# Fitting a minibinder to a histidine kinase surface

How can a small helical protein cover an oily patch while satisfying the polar groups around it? That is the problem posed by this site on a signal transduction histidine kinase from Cyclobacterium qasimii. Leucine, methionine, valine and isoleucine lie along a helix, with asparagines and a lysine nearby.

The target, possibly a single domain of the kinase: MHQGKIAVQSEEGVGTTVSLQLNKTLPKNGNGANSFDYAKSGVFDLENKNVLIVEDNALNQMVLKILIGNWKNSRFEIANNGQEAIDLLKAQPFDVVLMDLQMPVMDGYEATTAIRAGAAGTAMSKVPIIAVTADVTQKARFRVLEVGMDDYMTKPINKEELYNKIKKAIYLGNPEMPHK

The starting binder, 68 residues long: NSEEERRKFYEEAMAAFEYVVKNEGQYFDKEIRLIMKAILVYAKKNASPEEYEEMKEKVKKFMEKRKQ

Computed backbone of the complex, before any changes:
């Protein structure tokens, strides 16, 4: 009954693999084998890392700003669609992207495909991307992996899950770029 | 800004309100206050005056119940 199978997926897109591990191996009550629980301390600290929020809905943007803005040393910018996200990634570095999948102009799948292909430059082509979606189907989860996203979370947003996935993406998803 | 668009904006605000109410324990009191303010700002800007007043009353009742 222990979910050893999920360890096999940890090698590809660490953020995405961890998300699948959480969903499929979910040990009861967060006894998760390899997952860090950064929110457990009760201290939410981004340590001056930069988050790009890609969300077209103004109310959802405001809610995310309130939640993340309450964390210590948080830095973030907001893009209203995939094209704006690409423009911001060209203009400055980010440590993680929260990518809503369903947006007008350019959706999150199209934006991720373009980013991975270098549309925002080489430096940001491998930036950790966490999908945010209302679609919980297995087809959606495979599509997330296929376009090169690193993790996903479902709407409605859970504050502790959001924090844990952001911290994991920054510190575990990019071990080759552990810079201070 | 058709009546259909204003109704959609109101439905979004109501959905956010209902989500926060159902998941109240997930939030600190400060977060709830700020989110409810954001919901009302959004509704005032985008929904009809009648829909905004309805949202205001729902938020007021929720916040008053929390004090008890």
């Amino acid at each position: 009954m222990h979910q050893g199978k999920i360890a096999v997926q940890s090698e590809e897109g660490v953020g995405t693999t961890v998300s699948l591990q959480l969903n499929k191996t979910l040990p009861k009550n967060g006894n998760g084998a390899n997952s860090f629980d950064y929110a457990k301390s009760g201290v939410f600290d981004l340590e001056n890392k930069n988050v790009l929020i890609v969300e077209d809905n103004a109310l959802n943007q405001m809610v995310l700003k309130i939640l993340i803005g309450n964390w210590k040393n948080s830095r973030f910018e907001i893009a209203n669609n995939g094209q704006e996200a690409i423009d911001l990634l060209k203009a400055q570095p980010f440590d993680v992207v929260l990518m809503d999948l369903q947006m007008p102009v350019m959706d999150g799948y199209e934006a991720t495909t373009a980013i991975r292909a270098g549309a925002a430059g080489t430096a940001m082509s491998k930036v950790p991307i966490i999908a945010v979606t209302a679609d919980v189907t297995q087809k959606a989860r495979f599509r997330v992996l296929e376009v090169g996203m690193d993790d996903y979370m479902t709407k409605p947003i859970n504050k502790e899950e959001l924090y844990n996935k952001i911290k994991k993406a920054i510190y575990l998803g990019n071990p080759e770029m552990p810079h201070k | 800004n058709s009546e259909e668009e204003r109704r959609k904006f109101y439905e979004e605000a109501m959905a956010a309100f209902e989500y926060v109410v159902k998941n109240e324990g997930q939030y600190f009191d400060k977060e709830i206050r700020l989110i409810m303010k954001a919901i009302l700002v959004y509704a005032k800007k985008n929904a009809s005056p009648e829909e905004y007043e309805e949202m205001k009353e729902k938020v007021k009742k929720f916040m008053e119940k929390r004090k008890q």

All structures and binding effects here are model predictions, and experiments might show something different.

The target's hydrophobic stretch comprises A58, L59, M62, V63, I66 and L67, flanked by N57 and N70. Beside it, P156, I157 and N158 form a loop leading to K159. The binder has three helices and faces the site with the first two and the loop between them. Each candidate makes one edit to the running best and is compared with it.

## The binder's loop and helix 3

Q: What happens with Y27F, which removes a hydroxyl from the binder's loop?

A: Computed binding goes down. Y27 packs against the target's L67, whereas the phenylalanine candidate cannot be placed reliably on the target. The hydroxyl may help position the ring or suit a partly exposed spot, but it shows no hydrogen bond to the target that would settle the question. The starting design remains the running best.

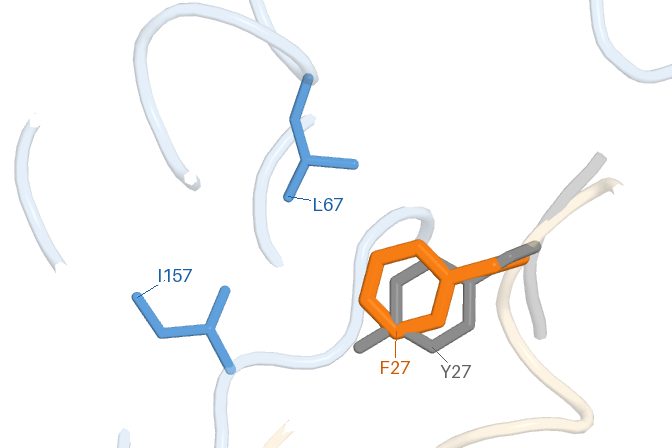
Y27F near the target's L67 and I157, with the old side chain gray, the new one orange and target residues blue. Dashes in these pictures mark polar contacts in a single prediction; some don't hold up in repeat predictions, and the text doesn't count them.

Q: How does E51D, which shortens an acidic side chain in helix 3, fare?

A: Computed binding goes up sharply, and the edit is carried forward. Neither residue keeps contact with the target, yet the interface shifts. The binder's Y19 gains packing on I157 and a hydrogen bond to N158, and the backbone of its Q26 bonds to K159, while its A16 loses its packing on L59. The edit may alter how the binder sits, though the contacts do not show how.

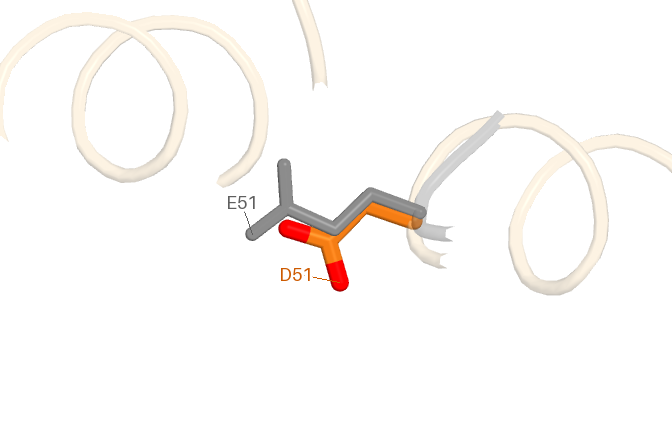
E51D, with the old binder laid onto the new pose and no target residue near enough to draw.

## Where helix 1 meets the loop

Q: What does Q26M do at the end of the binder's helix 1?

A: It is computed to be unfavorable and is dropped. Q26 hydrogen-bonds to the target's K159 through its own backbone, and also reaches the backbone of K159 with its side chain. Methionine keeps the former bond and lies against N158, K159 and E160, but has no amide to make the latter. The added packing apparently fails to repay that loss here.

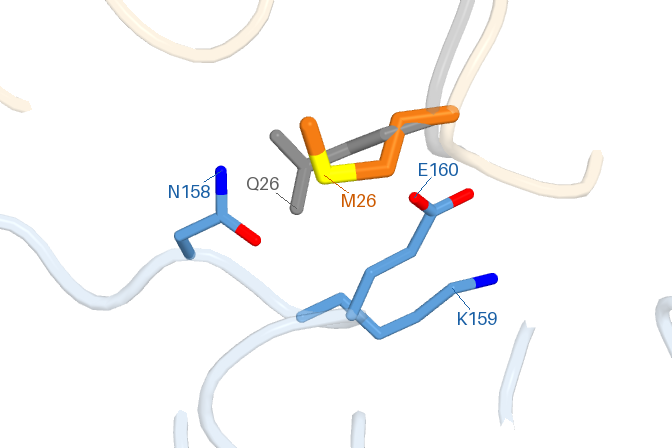
Q26M beside the target's N158, K159 and E160.

Q: And F28L, which trades a ring in the binder's loop for a branched chain?

A: This edit is predicted to be harmful, so F28 stays. Phenylalanine only grazes the target's G42, N70 and K159, and leucine grazes K159 alone. Such faint contacts explain little, although the ring could be supporting the shape of the binder's loop.

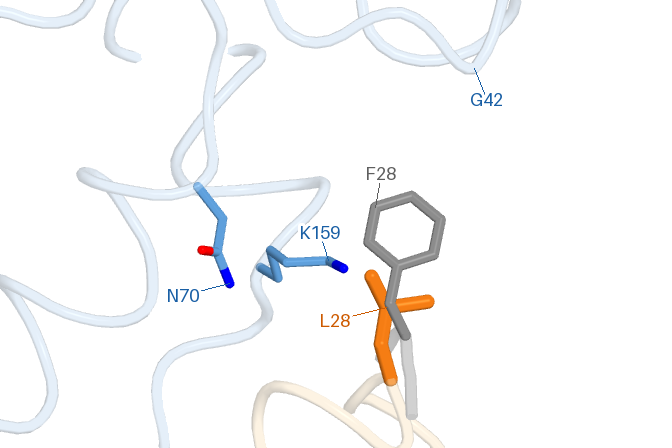
F28L with the target's G42, N70 and K159.

## Along helices 2 and 3

Q: What follows from A38G, in the middle of helix 2?

A: Computed binding falls steeply, and the candidate is set aside. The methyl group of A38 rests on the target's M62, and with glycine no dependable binding pose emerges. Glycine removes that hydrophobic contact and also makes a helix more flexible, so either effect could be responsible.

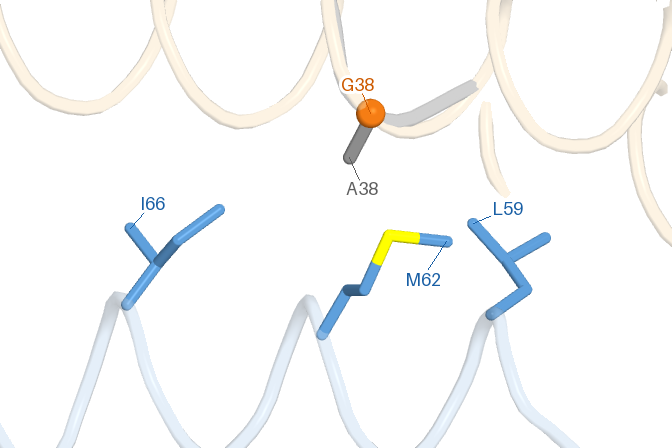
A38G laid onto the earlier design's pose, with the target's L59, M62 and I66.

Q: What about E57A, which removes a charge from the binder's helix 3?

A: The edit is computed to be favorable and joins E51D in the running best. Neither side chain has a lasting target contact, so the interface offers no direct explanation. Alanine's strong preference for helices might steady the binder's fold.

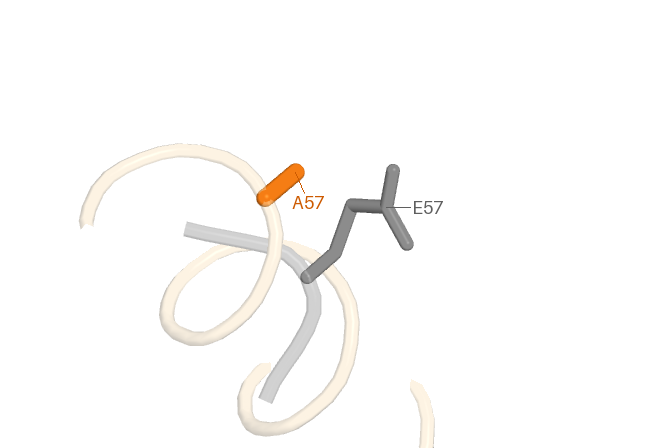
E57A, with no target residue close enough to be shown.

Q: How does N46Y, which adds an aromatic ring to helix 2, compare?

A: It is predicted to be harmless but brings no clear gain, and it is not kept. N46 has no regular partner on the target, and tyrosine merely brushes A58. The ring probably buries too little surface to matter.

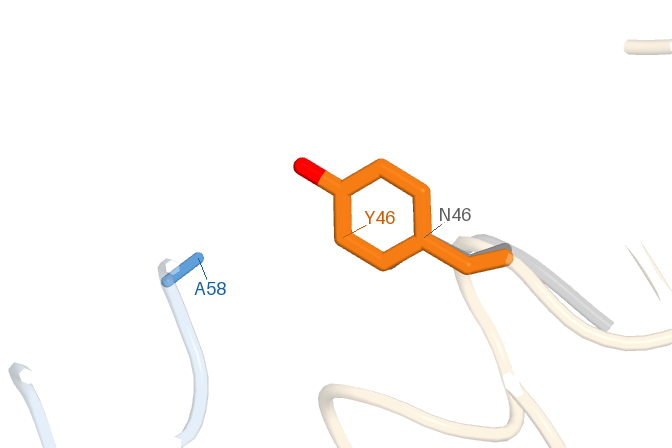
N46Y near the target's A58.

Q: What is the effect of E31P, near the start of helix 2?

A: It is computed to be highly unfavorable, and E31 stays. The glutamate forms a salt bridge with the target's K159, hydrogen-bonds to N70 and packs against both. With proline, the binding arrangement becomes uncertain. Proline can make neither polar interaction and also constrains the backbone, so this candidate cannot tell us which change matters more.

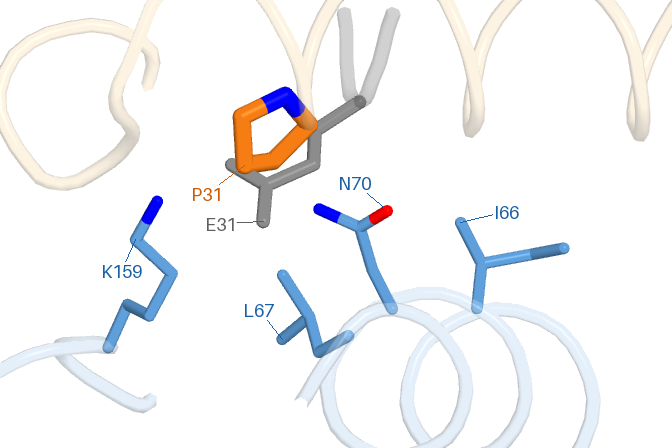
E31P among the target's I66, L67, N70 and K159.

## Facing the target's loop and the L59 patch

Q: How does Q26M fare now that the binder also carries E57A?

A: Computed binding drops by a wide margin, and the edit is not adopted. In this running best, Q26 packs on the target's N158 and hydrogen-bonds to the backbone of K159. Methionine holds no stable contact at all, which suggests that the amide helps locate this end of the helix in this design.

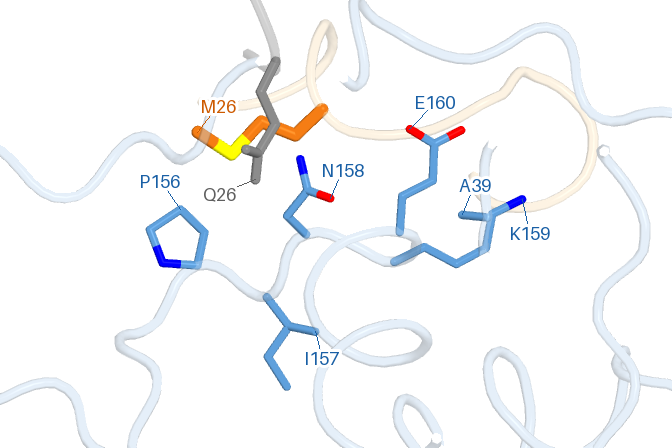
Q26M with the target's A39 and its stretch from P156 to E160.

Q: What does Y42R, an exchange of a ring for a positive charge in helix 2, bring?

A: It is predicted to be very harmful and is discarded. The binder's Y42 covers the target's A58, L59 and M62, while the arginine candidate has no trustworthy placement. A broad ring plausibly fits these nonpolar groups better than a flexible chain whose charged tip needs water or a polar partner.

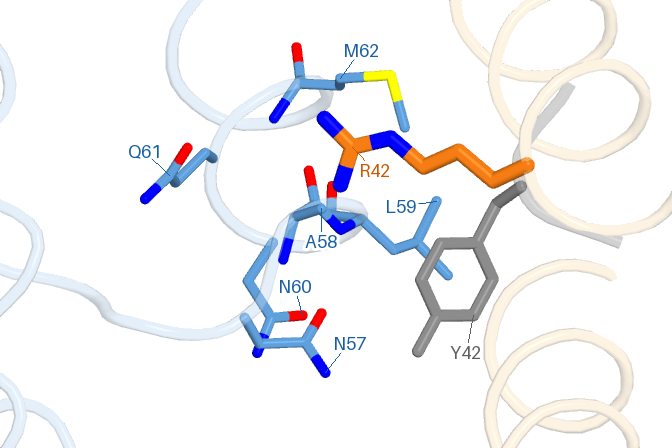
Y42R laid onto the earlier design's pose, with the target's N57 through M62.

Q: What happens when A16Q lengthens a side chain in helix 1?

A: Computed binding goes up, and this candidate becomes the running best. Alanine hardly reaches the target's L59, but glutamine packs against both L59 and V63. Elsewhere, the binder's E31 gains contact with I66 and its Y42 loses contact with M62. The benefit probably comes from reach, since glutamine's methylene groups can lie on a hydrophobic surface even though its tip is polar.

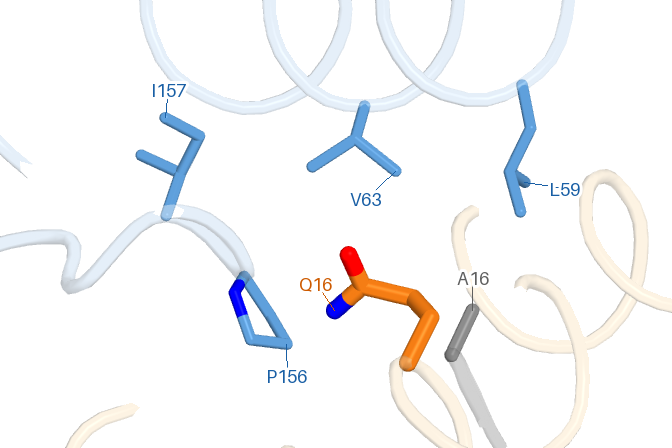
A16Q with the target's L59, V63, P156 and I157.

## Helix 3 and the interface rim

Q: What comes of P49E, early in the binder's helix 3?

A: Computed binding is essentially unchanged, so the running best keeps P49. Neither residue engages the target consistently, and this position seems to accommodate either.

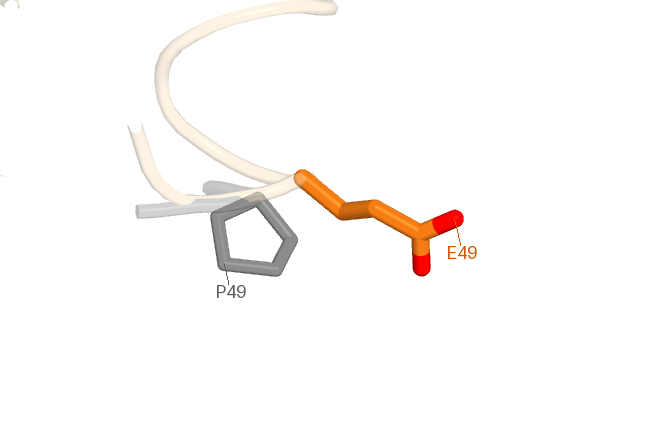
P49E, with no target residue within drawing range.

Q: With A16Q now in place, what does Q26M do?

A: Here it is predicted to be roughly neutral, and Q26 is retained. Glutamine's side chain now hydrogen-bonds to the target's N158, which methionine exchanges for packing on N158 and K159. Both keep the bond from their own backbone to K159. Methionine is costly in the designs where glutamine bonds to the backbone of K159, so the amide's value may depend on its partner.

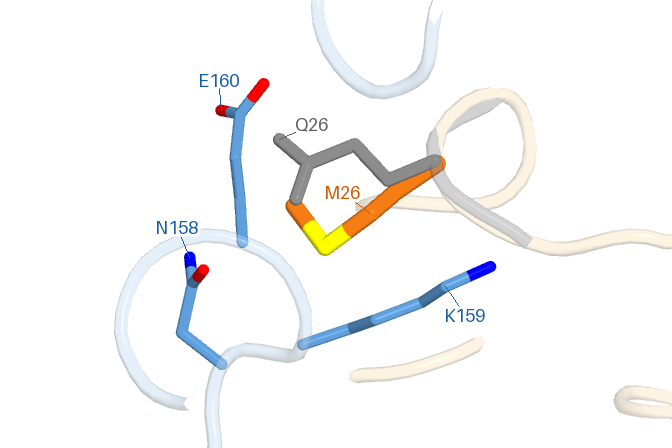
Q26M with the target's N158, K159 and E160, the old binder laid onto the new pose.

Q: How does Y42V, with a small hydrophobic side chain in helix 2, perform?

A: The edit is computed to be unfavorable and is not carried forward. The binder's Y42 now packs on the target's N57, A58 and L59 and hydrogen-bonds to N57. Valine retains only L59. Taken with the arginine result, this suggests that the position benefits from tyrosine's broad ring, and perhaps its hydroxyl.

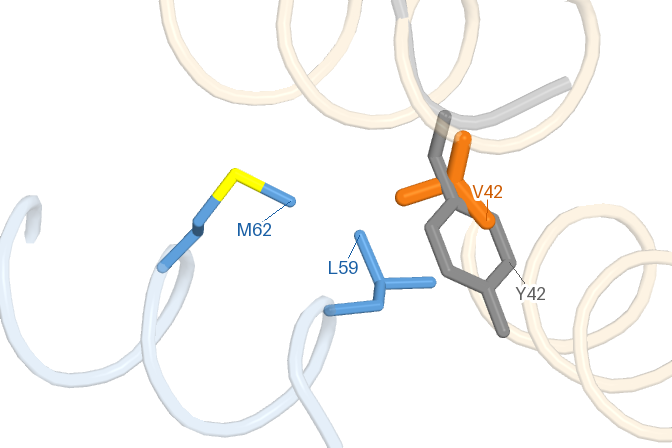
Y42V near the target's L59 and M62, the old binder laid onto the new pose.

Q: What does Y27F do to the loop of the present running best?

A: Computed binding goes down a long way, so Y27 stays. Tyrosine packs against the target's L67 and K159, whereas phenylalanine keeps only L67. Both tests favor the hydroxyl, possibly for positioning the ring, although the contacts leave its exact role unclear.

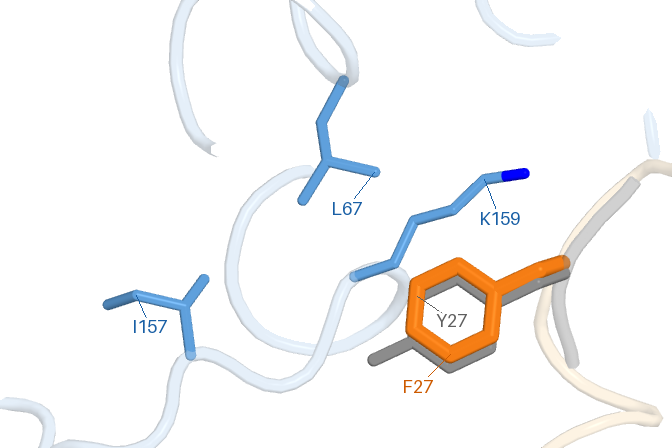
Y27F beside the target's L67, I157 and K159.

## What this target wants

The best design overall carries A16Q, E51D and E57A. Its predicted binding is much better than that of the start, and its interface is modelled with confidence.

Its sequence: NSEEERRKFYEEAMAQFEYVVKNEGQYFDKEIRLIMKAILVYAKKNASPEDYEEMKAKVKKFMEKRKQ

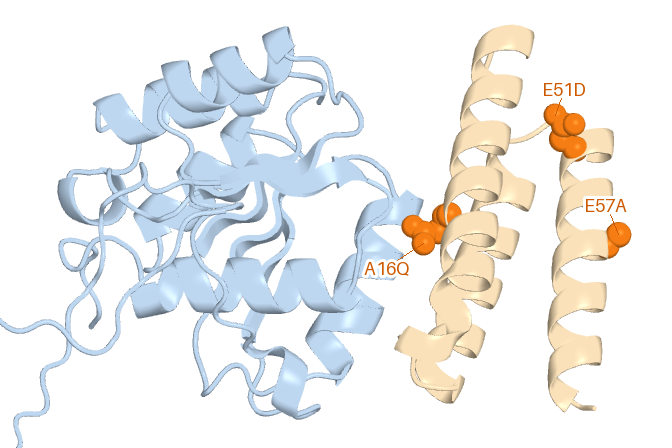
The final complex, with the target pale blue, the binder pale orange and the side chains that differ from the start as orange spheres.

Over the hydrophobic stretch, the predictions favor a side chain at binder position 16 long enough to reach L59 and V63, alanine at 38 against M62, and tyrosine at 42 over N57, A58 and L59. The binder's L34 and I35 cover I66, though neither is tested by an edit.

Around the rim, they favor glutamate at 31 for N70 and K159, tyrosine at 27 against L67 and K159, and phenylalanine over leucine at 28. Glutamine is the safer choice at 26, where methionine at best draws level. The binder's Y19 lies along P156 to N158 and its E12 hydrogen-bonds to N57, both also untested.

The predictions argue against glycine at 38, proline at 31, arginine or valine at 42, and phenylalanine at 27. They also favor D51 and A57 in the binder's helix 3, so positions away from the interface deserve attention too.